The target was the flagellar hook-length control protein FliK from Bacillaceae, possibly one domain of it: MSCCPEPQIVTVTTCNTFNTDQAAGDTPPGPVLIFSQATGSPSGYVTLTNFNASGDDANVSTDSTGLNIIATANPDNSVTVYVESLQELYVFSSTTGIQVLGQVTVQAIQTSRP

The starting design was a 79-residue minibinder: SAEVIRRSREFQEAVARLNASASDEDALEVVRANARLAEAIQESAGGRAVLRRPEASIRREGGSLTVTLINEFEFLRLN

Folding the sequences together gives this model.
């Protein structure tokens, strides 16, 4: 038995589901905010899961206009990417009017030190 | 939006406290901060989003504490 407590592993997982038919270039801006952290956000893994029922590819970007796309997934597929500085994530369909259903899972990398 | 930024800062601060303390109290505050942030995200969509009730679990096993936050957003079609 250690005379010092072992560090605890703290995991915070956010699972945000989406259902949208908006694409980049729509007005108002089509990509929809699905995740937000302020500046100084930790690194982490972002998983985009596009459900089989979707009519097109789903996209995740870090900007509200859909220019900096970090993940794209076909229906019935998942993509995981490592993000160095988690801030904002936006989700959108590849095609205006085509519904995409899925989820964005964010797993921030953290360690507790008692 | 300014409200999203504000709630995001509160959420980050709550997570930082939980990371330092690994306490149940701080885990509960992360859950509350998430609910406020999720509401702010819904409001930023200008009536185009419906947030279903956020779900959360706090699980402590061995040397691990896991907080799982589930937010369901449905974005309404444009007129």
């Amino acid at each position: 038995m250690s005379c010092c407590p072992e560090p605890q592993i703290v995991t915070v997982t956010t699972c945000n589901t989406f259902n949208t038919d908006q694409a980049a270039g729509d007005t108002p801006p089509g990509p929809v905010l699905i995740f937000s952290q302020a500046t100084g956000s930790p690194s982490g893994y972002v998983t985009l899961t596009n459900f089989n029922a979707s009519g097109d590819d789903a996209n995740v970007s870090t900007d509200s206009t859909g220019l900096n796309i970090i993940a794209t997934a076909n229906p019935d597929n998942s993509v995981t990417v490592y993000v160095e500085s988690l801030q904002e994530l936006y989700v959108f369909s590849s095609t205006t009017g085509i519904q995409v259903l899925g989820q964005v899972t964010v797993q921030a990398i953290q360690t507790s030190r008692p | 939006s300014a409200e999203v930024i504000r709630r995001s800062r509160e959420f980050q601060e709550a997570v930082a406290r939980l990371n330092a303390s690994a306490s149940d109290e701080d885990a509960l505050e992360v859950v509350r901060a998430n609910a406020r942030l999720a509401e702010a995200i819904q409001e930023s969509a200008g009536g185009r989003a419906v947030l279903r009730r956020p779900e959360a679990s706090i699980r402590r096993e061995g040397g691990s504490l896991t907080v799982t936050l589930i937010n369901e957003f449905e974005f309404l079609r444009l007129n």

The site centred on an exposed target strand running from Ile9 to Thr20. The binder's second strand lay alongside it, paired through backbone hydrogen bonds, while the binder's helices reached a neighbouring target stretch that included Leu33 to Ala38. All structures and outcomes here came from computation, and none from experiment. Each step altered the template, meaning the best design up to that point.

Step 1 combined G63Q, L65M, L69I and I70H, and predicted affinity increased. Binder positions 63, 65 and 69 kept their backbone bonds to the target strand, while His70 only grazed it. Ile69 added packing against target Thr14, and binder Asn19 reached target Thr111. Isoleucine's branched side chain suits strands, which may have helped, though no swap could be credited alone. This variant became the template.

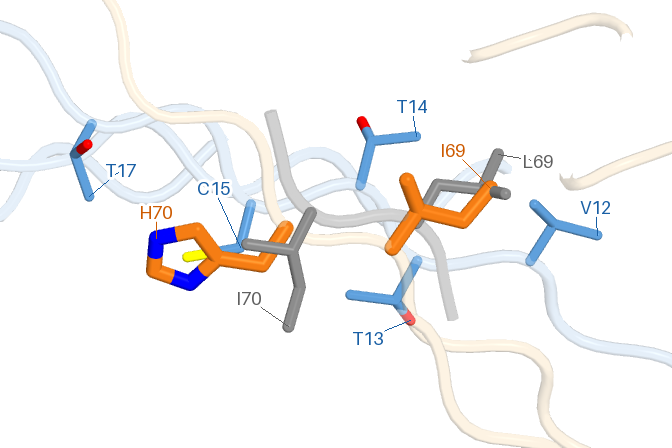
L69I and I70H near target Thr14, Cys15 and Thr17, with old side chains gray, new ones orange and target residues blue. The close-ups each come from a single predicted structure, whose polar contacts are dashed; only those that persist from model to model count as bonds in the text.

Step 2, V30I in the second helix, was predicted to be highly damaging. Binder Val30 had only brushed target Val12, yet with isoleucine no reliable binding arrangement emerged. The extra carbon may have lacked room, but so faint a contact explained little.

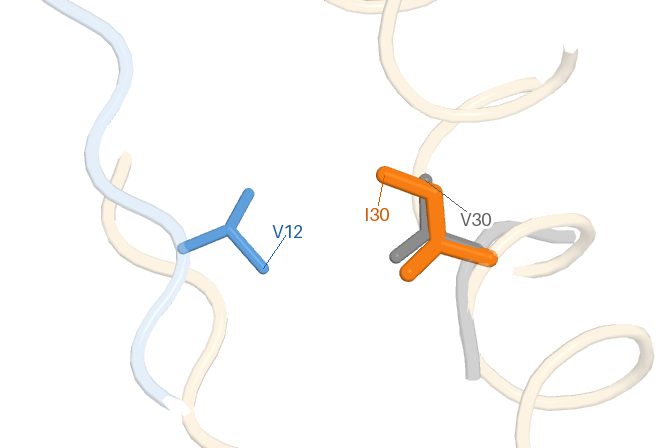
V30I beside target Val12.

Step 3 made E43D, Q63G, I69L and H70V, giving what was expected to be a weaker binder. Two of these swaps restored starting residues. Backbone pairing survived, but binder position 69 lost target Thr14, binder Asn19 lost target Thr111, and binder Glu74 lost target Asn19. The pattern fitted a modest role for Ile69 without isolating it.

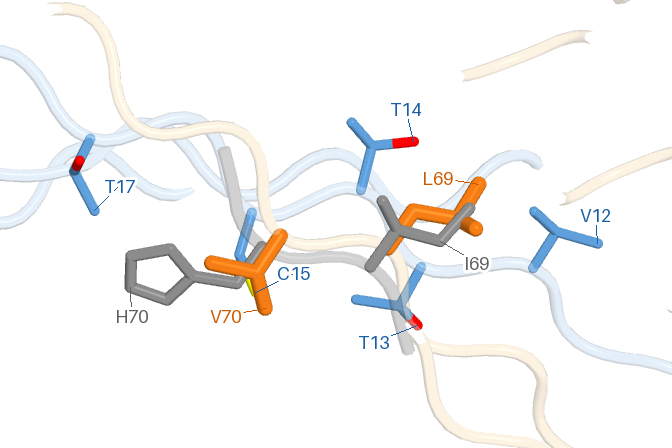
I69L and H70V along target Val12 to Cys15 and Thr17.

With S8F, N19D and V67I in step 4, predicted affinity fell sharply. The complex could not be placed with confidence. In the first helix, binder Ser8 had hydrogen-bonded to the backbone of target Ser36, Gln37 and Ala38. Phenylalanine is much larger and has no hydroxyl, making it a plausible culprit among the three.

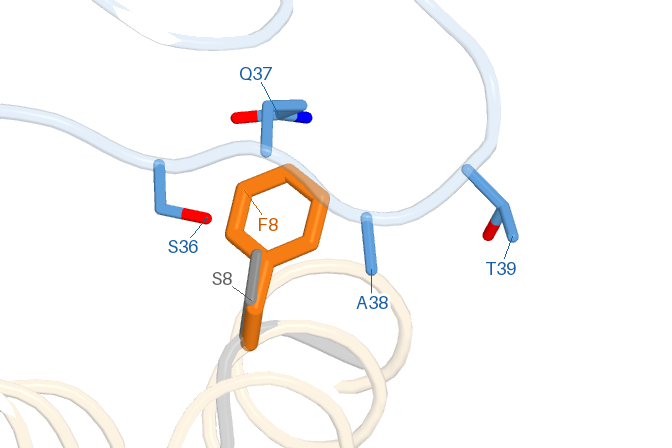
S8F, overlaid on the earlier pose, near target Ser36 to Thr39.

Step 5 brought N19H, V67I, F73H and E74D, a set predicted to be very damaging. Again no dependable pose formed. Binder Asn19 had rested on target Gln110 and Thr111, and binder Phe73 on target Asn16 and Ile34, where histidine would offer a more polar ring. Steps 4 and 5 both altered binder positions 19 and 67, leaving each under suspicion.

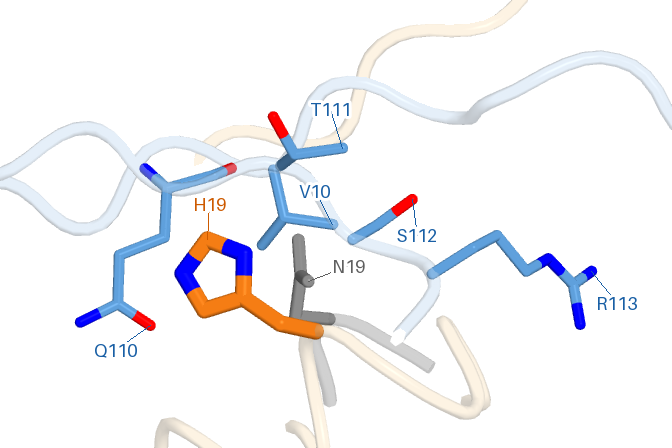
N19H near target Val10, Gln110 and Thr111.

In step 6, Q12V, F73Q and F75L decreased predicted affinity. Binder Val12 still touched target Thr39 but could not hydrogen-bond to its backbone as glutamine had. Binder Gln73 lost the packing on target Asn16 and Ile34, and binder Leu75 left target Val32 and Ile34 for Asn19 and Thr20. Removing both rings probably uncovered a hydrophobic patch.

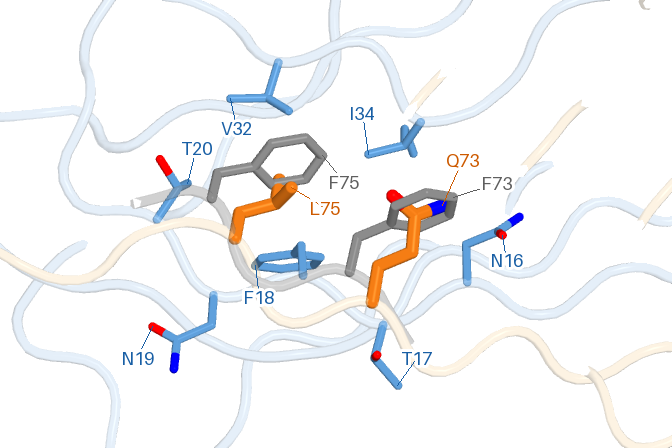
F73Q and F75L near target Asn16, Val32 and Ile34.

The step 7 variant, with I41M, M65F and N71Q, was expected to be a much weaker binder. Its placement was uncertain. Binder Ile41 had packed on target Leu33, and binder Asn71 had hydrogen-bonded to target Asn16 from within the paired strand. Glutamine carries the same amide one carbon further out, possibly too far.

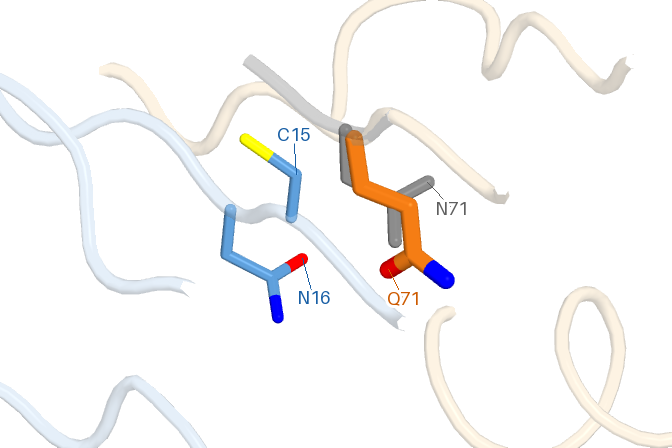
N71Q beside target Cys15 and Asn16.

Step 8 took M65F alone, and it was predicted to be damaging. The backbone bonds to target Ile9 and Thr11 remained. Elsewhere, binder Phe75 gained target Phe18 and Asn19, while binder Asn19 lost target Thr111, shifts that offered no clear explanation. The milder decline suggested that the other swaps had contributed in step 7.

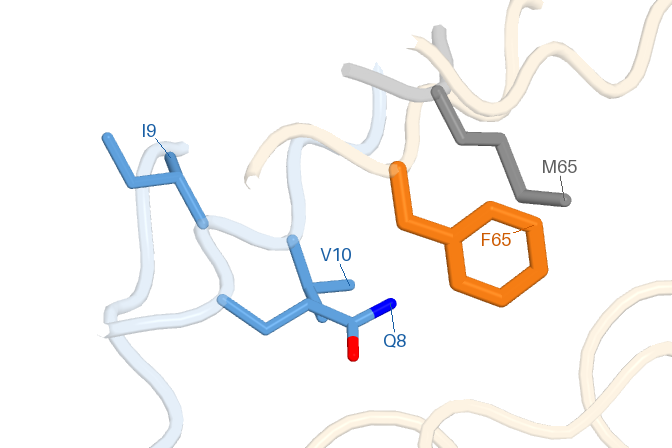
M65F beside target Gln8, Ile9 and Val10.

For V4Q, L18V, N71L and F75Y in step 9, predicted affinity dropped steeply. No trustworthy complex resulted. Binder Val4 and Leu18 had made hydrophobic contacts with target Leu33 and Val10, which a polar glutamine and a shorter valine might not preserve. Leucine also removed the amide at binder position 71, so several causes were possible.

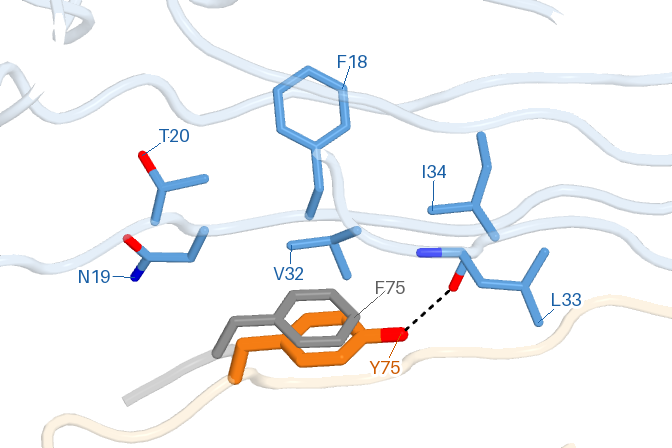
F75Y near target Phe18, Val32 and Ile34.

Step 10 was the single swap F73I, predicted to be severely damaging. Binder Phe73 had lain against target Asn16 and Ile34 while its backbone paired with Thr17 and Asn19; the isoleucine variant had no convincing pose. Since both residues are hydrophobic, the ring's reach and flat shape probably mattered.

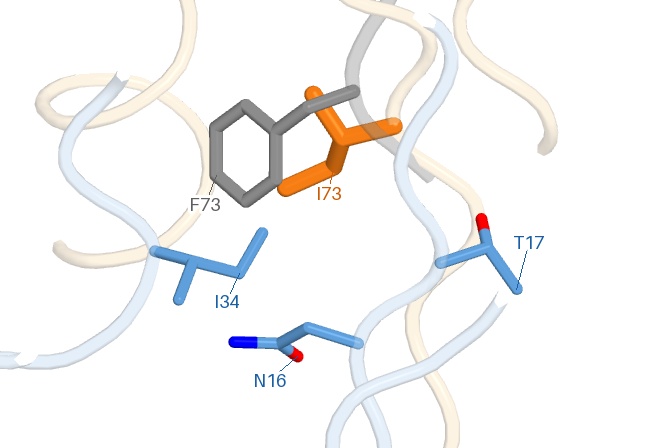
F73I beside target Asn16, Thr17 and Ile34.

Step 11 introduced V15N, A16V and E74D, and the result was expected to be a stronger binder. Binder Asp74 added a hydrogen bond to target Asn19, perhaps because the shorter acid was better positioned. Binder Asn15 only skimmed target Val12, where valine had packed, but binder Val30 and Val67 now packed there. Binder Val16 made no lasting contact, and binder Phe11 gained target Gln37. Despite the loss of binder Ile69's packing and one bond from binder Ser8, all three swaps entered the template.

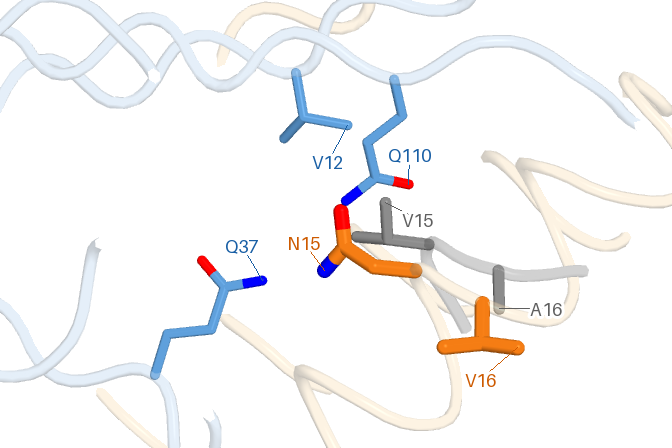
V15N and A16V, with target Val12, Gln37 and Gln110.

Step 12 grouped G62N, V67E, N71E and F75L, and predicted affinity decreased greatly. The binder found no credible position. Glutamate placed a charge where binder Val67 had packed on target Val12, a likely penalty, while the amide at binder position 71 and the ring at 75 vanished too.

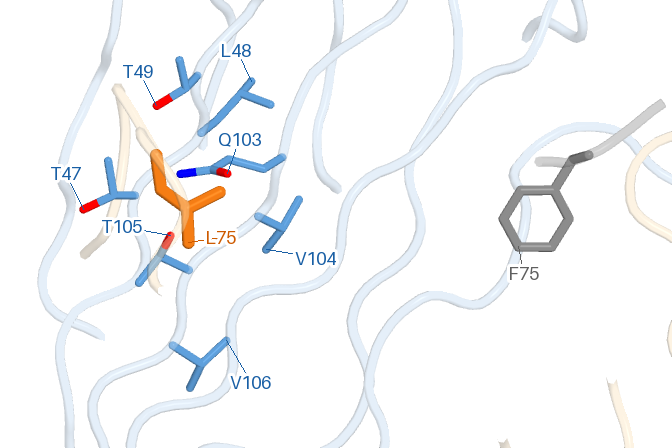
F75L, overlaid on the earlier pose, near target Thr47 to Thr49 and Gln103 to Val106.

P54Q, the swap in step 13, was predicted to be advantageous. Neither residue made steady contact with the target from this position in the binder's first strand. Proline lacks a backbone NH and often disrupts strands, so glutamine may have helped indirectly through the fold. Binder Gln12 gained packing on target Pro42 and a hydrogen bond to Gln110, which binder Asn15 also contacted, while binder Ser8 lost bonds to target Ser36 and Gln37. Gln54 joined the template.

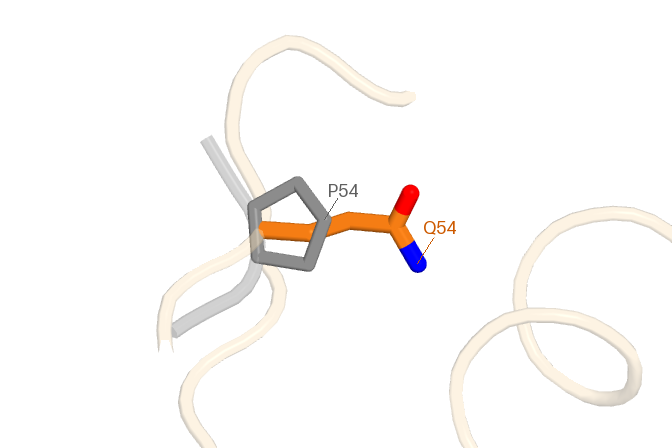
P54Q, with no target residue near enough to draw.

In step 14, R9M, N71P and F73I were predicted to be strongly damaging. Binder position 9 stayed marginal, but Pro71 lost the backbone bonds to target Cys15 and Thr17, as proline's chemistry would suggest. Binder Ile73 merely brushed target Thr17 and Phe18, giving up both pairing and packing. This end of the shared sheet appeared to have come apart.

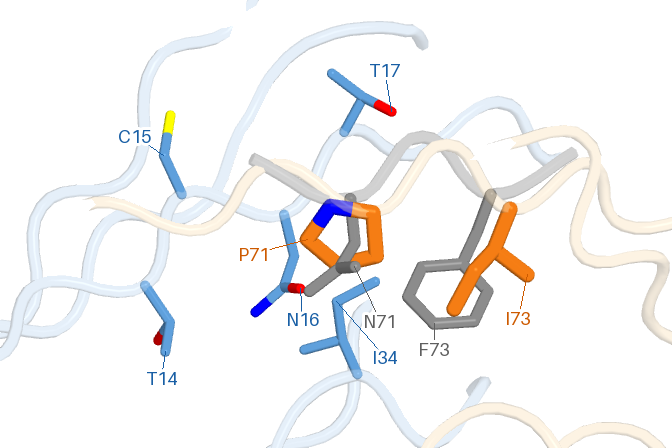
N71P and F73I near target Cys15, Asn16, Thr17 and Ile34.

Predicted affinity fell a long way in step 15, with Q12E, F75Y and R77V. Binder Glu12 moved from target Gln37, Pro42 and Gln110 to Thr39 and Gly40. Binder Tyr75 kept its hydrophobic partners and added a hydrogen bond to the backbone of target Leu33, but binder Val77 could not replace arginine's salt bridge with target Asp21. The new bonds seemingly did not offset the losses.

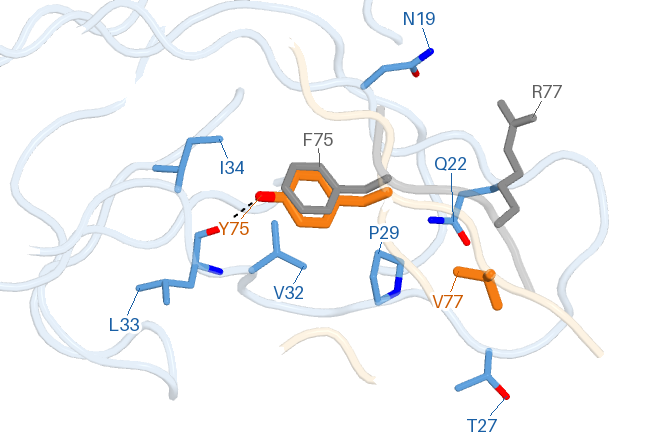
F75Y and R77V near target Gln22, Val32, Leu33 and Ile34.

Step 16, comprising N19P, R60M and R77F, yielded what was expected to be a far weaker binder. No pose was dependable. Proline could have distorted the helix where binder Asn19 met target Val10 and Gln110, and phenylalanine removed the charge facing target Asp21. Binder Arg60 had only grazed target Gln8.

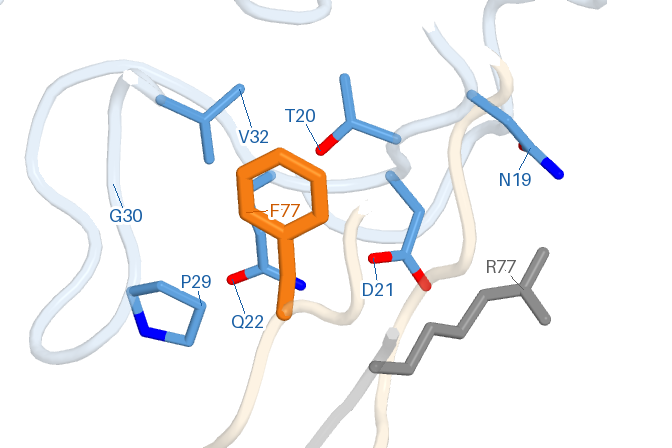
R77F, overlaid on the earlier pose, near target Asp21 and Gln22.

The swaps of step 17, L37E, R60Q, F73Y and F75L, were predicted to be very damaging. The binding arrangement was again unresolved. Glutamate introduced a charge where binder Leu37 had packed on target Ser36, and both phenylalanines over target Ile34 changed at once, so tyrosine could not be judged separately.

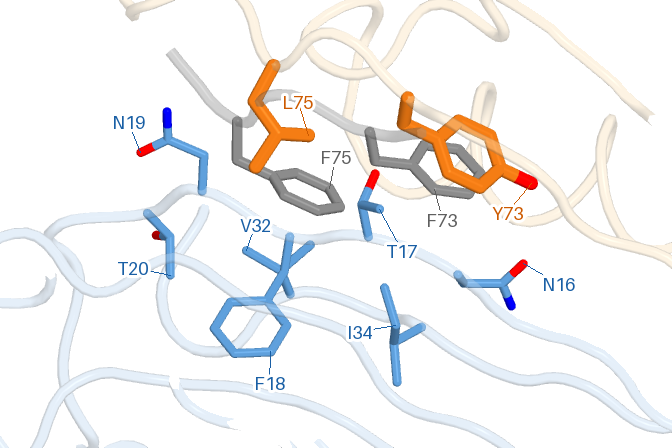
F73Y and F75L near target Phe18, Val32 and Ile34.

Step 18 combined Q12F, S64E, E72L and F75Y, and predicted affinity decreased markedly. The binder shifted, leaving none of these positions in steady contact with the target, and binder Val4 lost target Leu33. Replacing the hydrogen-bonding binder Gln12 with a bulky ring was one possible cause.

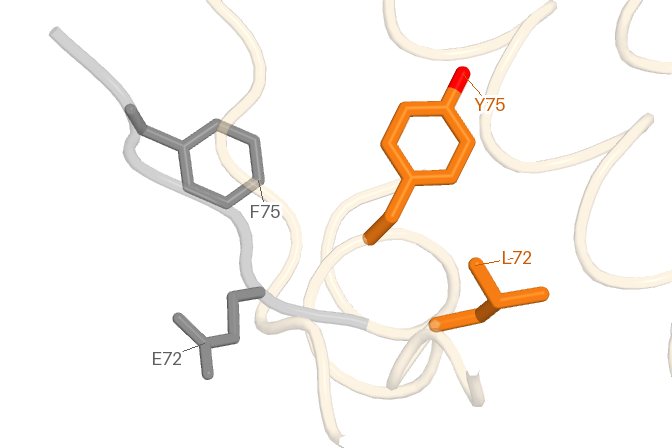
E72L and F75Y, with the old binder overlaid on the new pose and no target residue near enough to draw.

The best design was the template from step 13, carrying V15N, A16V, P54Q, G63Q, L65M, L69I, I70H and E74D. It had a confidently modelled interface and was expected to be a much stronger binder than the starting design: SAEVIRRSREFQEANVRLNASASDEDALEVVRANARLAEAIQESAGGRAVLRRQEASIRREGQSMTVTIHNEFDFLRLN

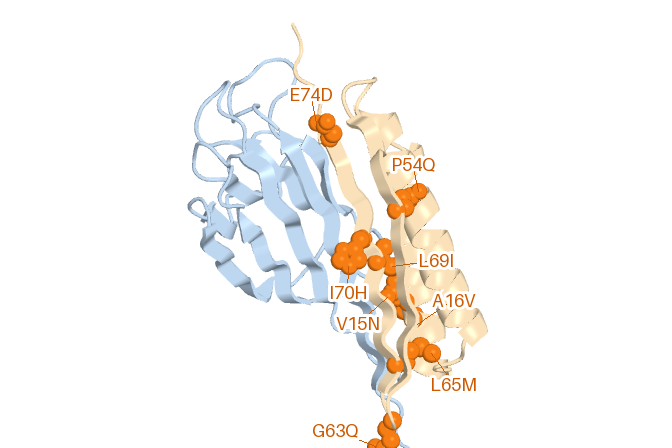
The whole final complex, with the target pale blue, the binder pale orange and side chains changed from the start as orange spheres.

The predictions favored an unbroken binder strand whose odd-numbered positions from 63 to 75 paired with the target from Ile9 to Asn19. Along it, they favored methionine over phenylalanine at 65, valine at 67, an asparagine at 71 bonding to target Asn16, and phenylalanines at 73 and 75 covering target Ile34. Beyond the strand, binder Arg77 supplied a positive charge for target Asp21.

In the binder's helices, the favored pattern was a small Ser8 against target Ser36 to Ala38 and amides at 12, 15 and 19 near target Gln110. Hydrophobic Val4 and Ile41 met target Leu33, Leu18 met target Val10, and Val30 met target Val12. Single swaps gave the firmest evidence, supporting Val30, Gln54, Met65 and Phe73; the other preferences rested on contacts and grouped changes. The predictions argued against proline in the strands, extra bulk at 30 or 65, and loss of the ring at 73, and more tentatively against charges at packed positions or loss of the salt bridge.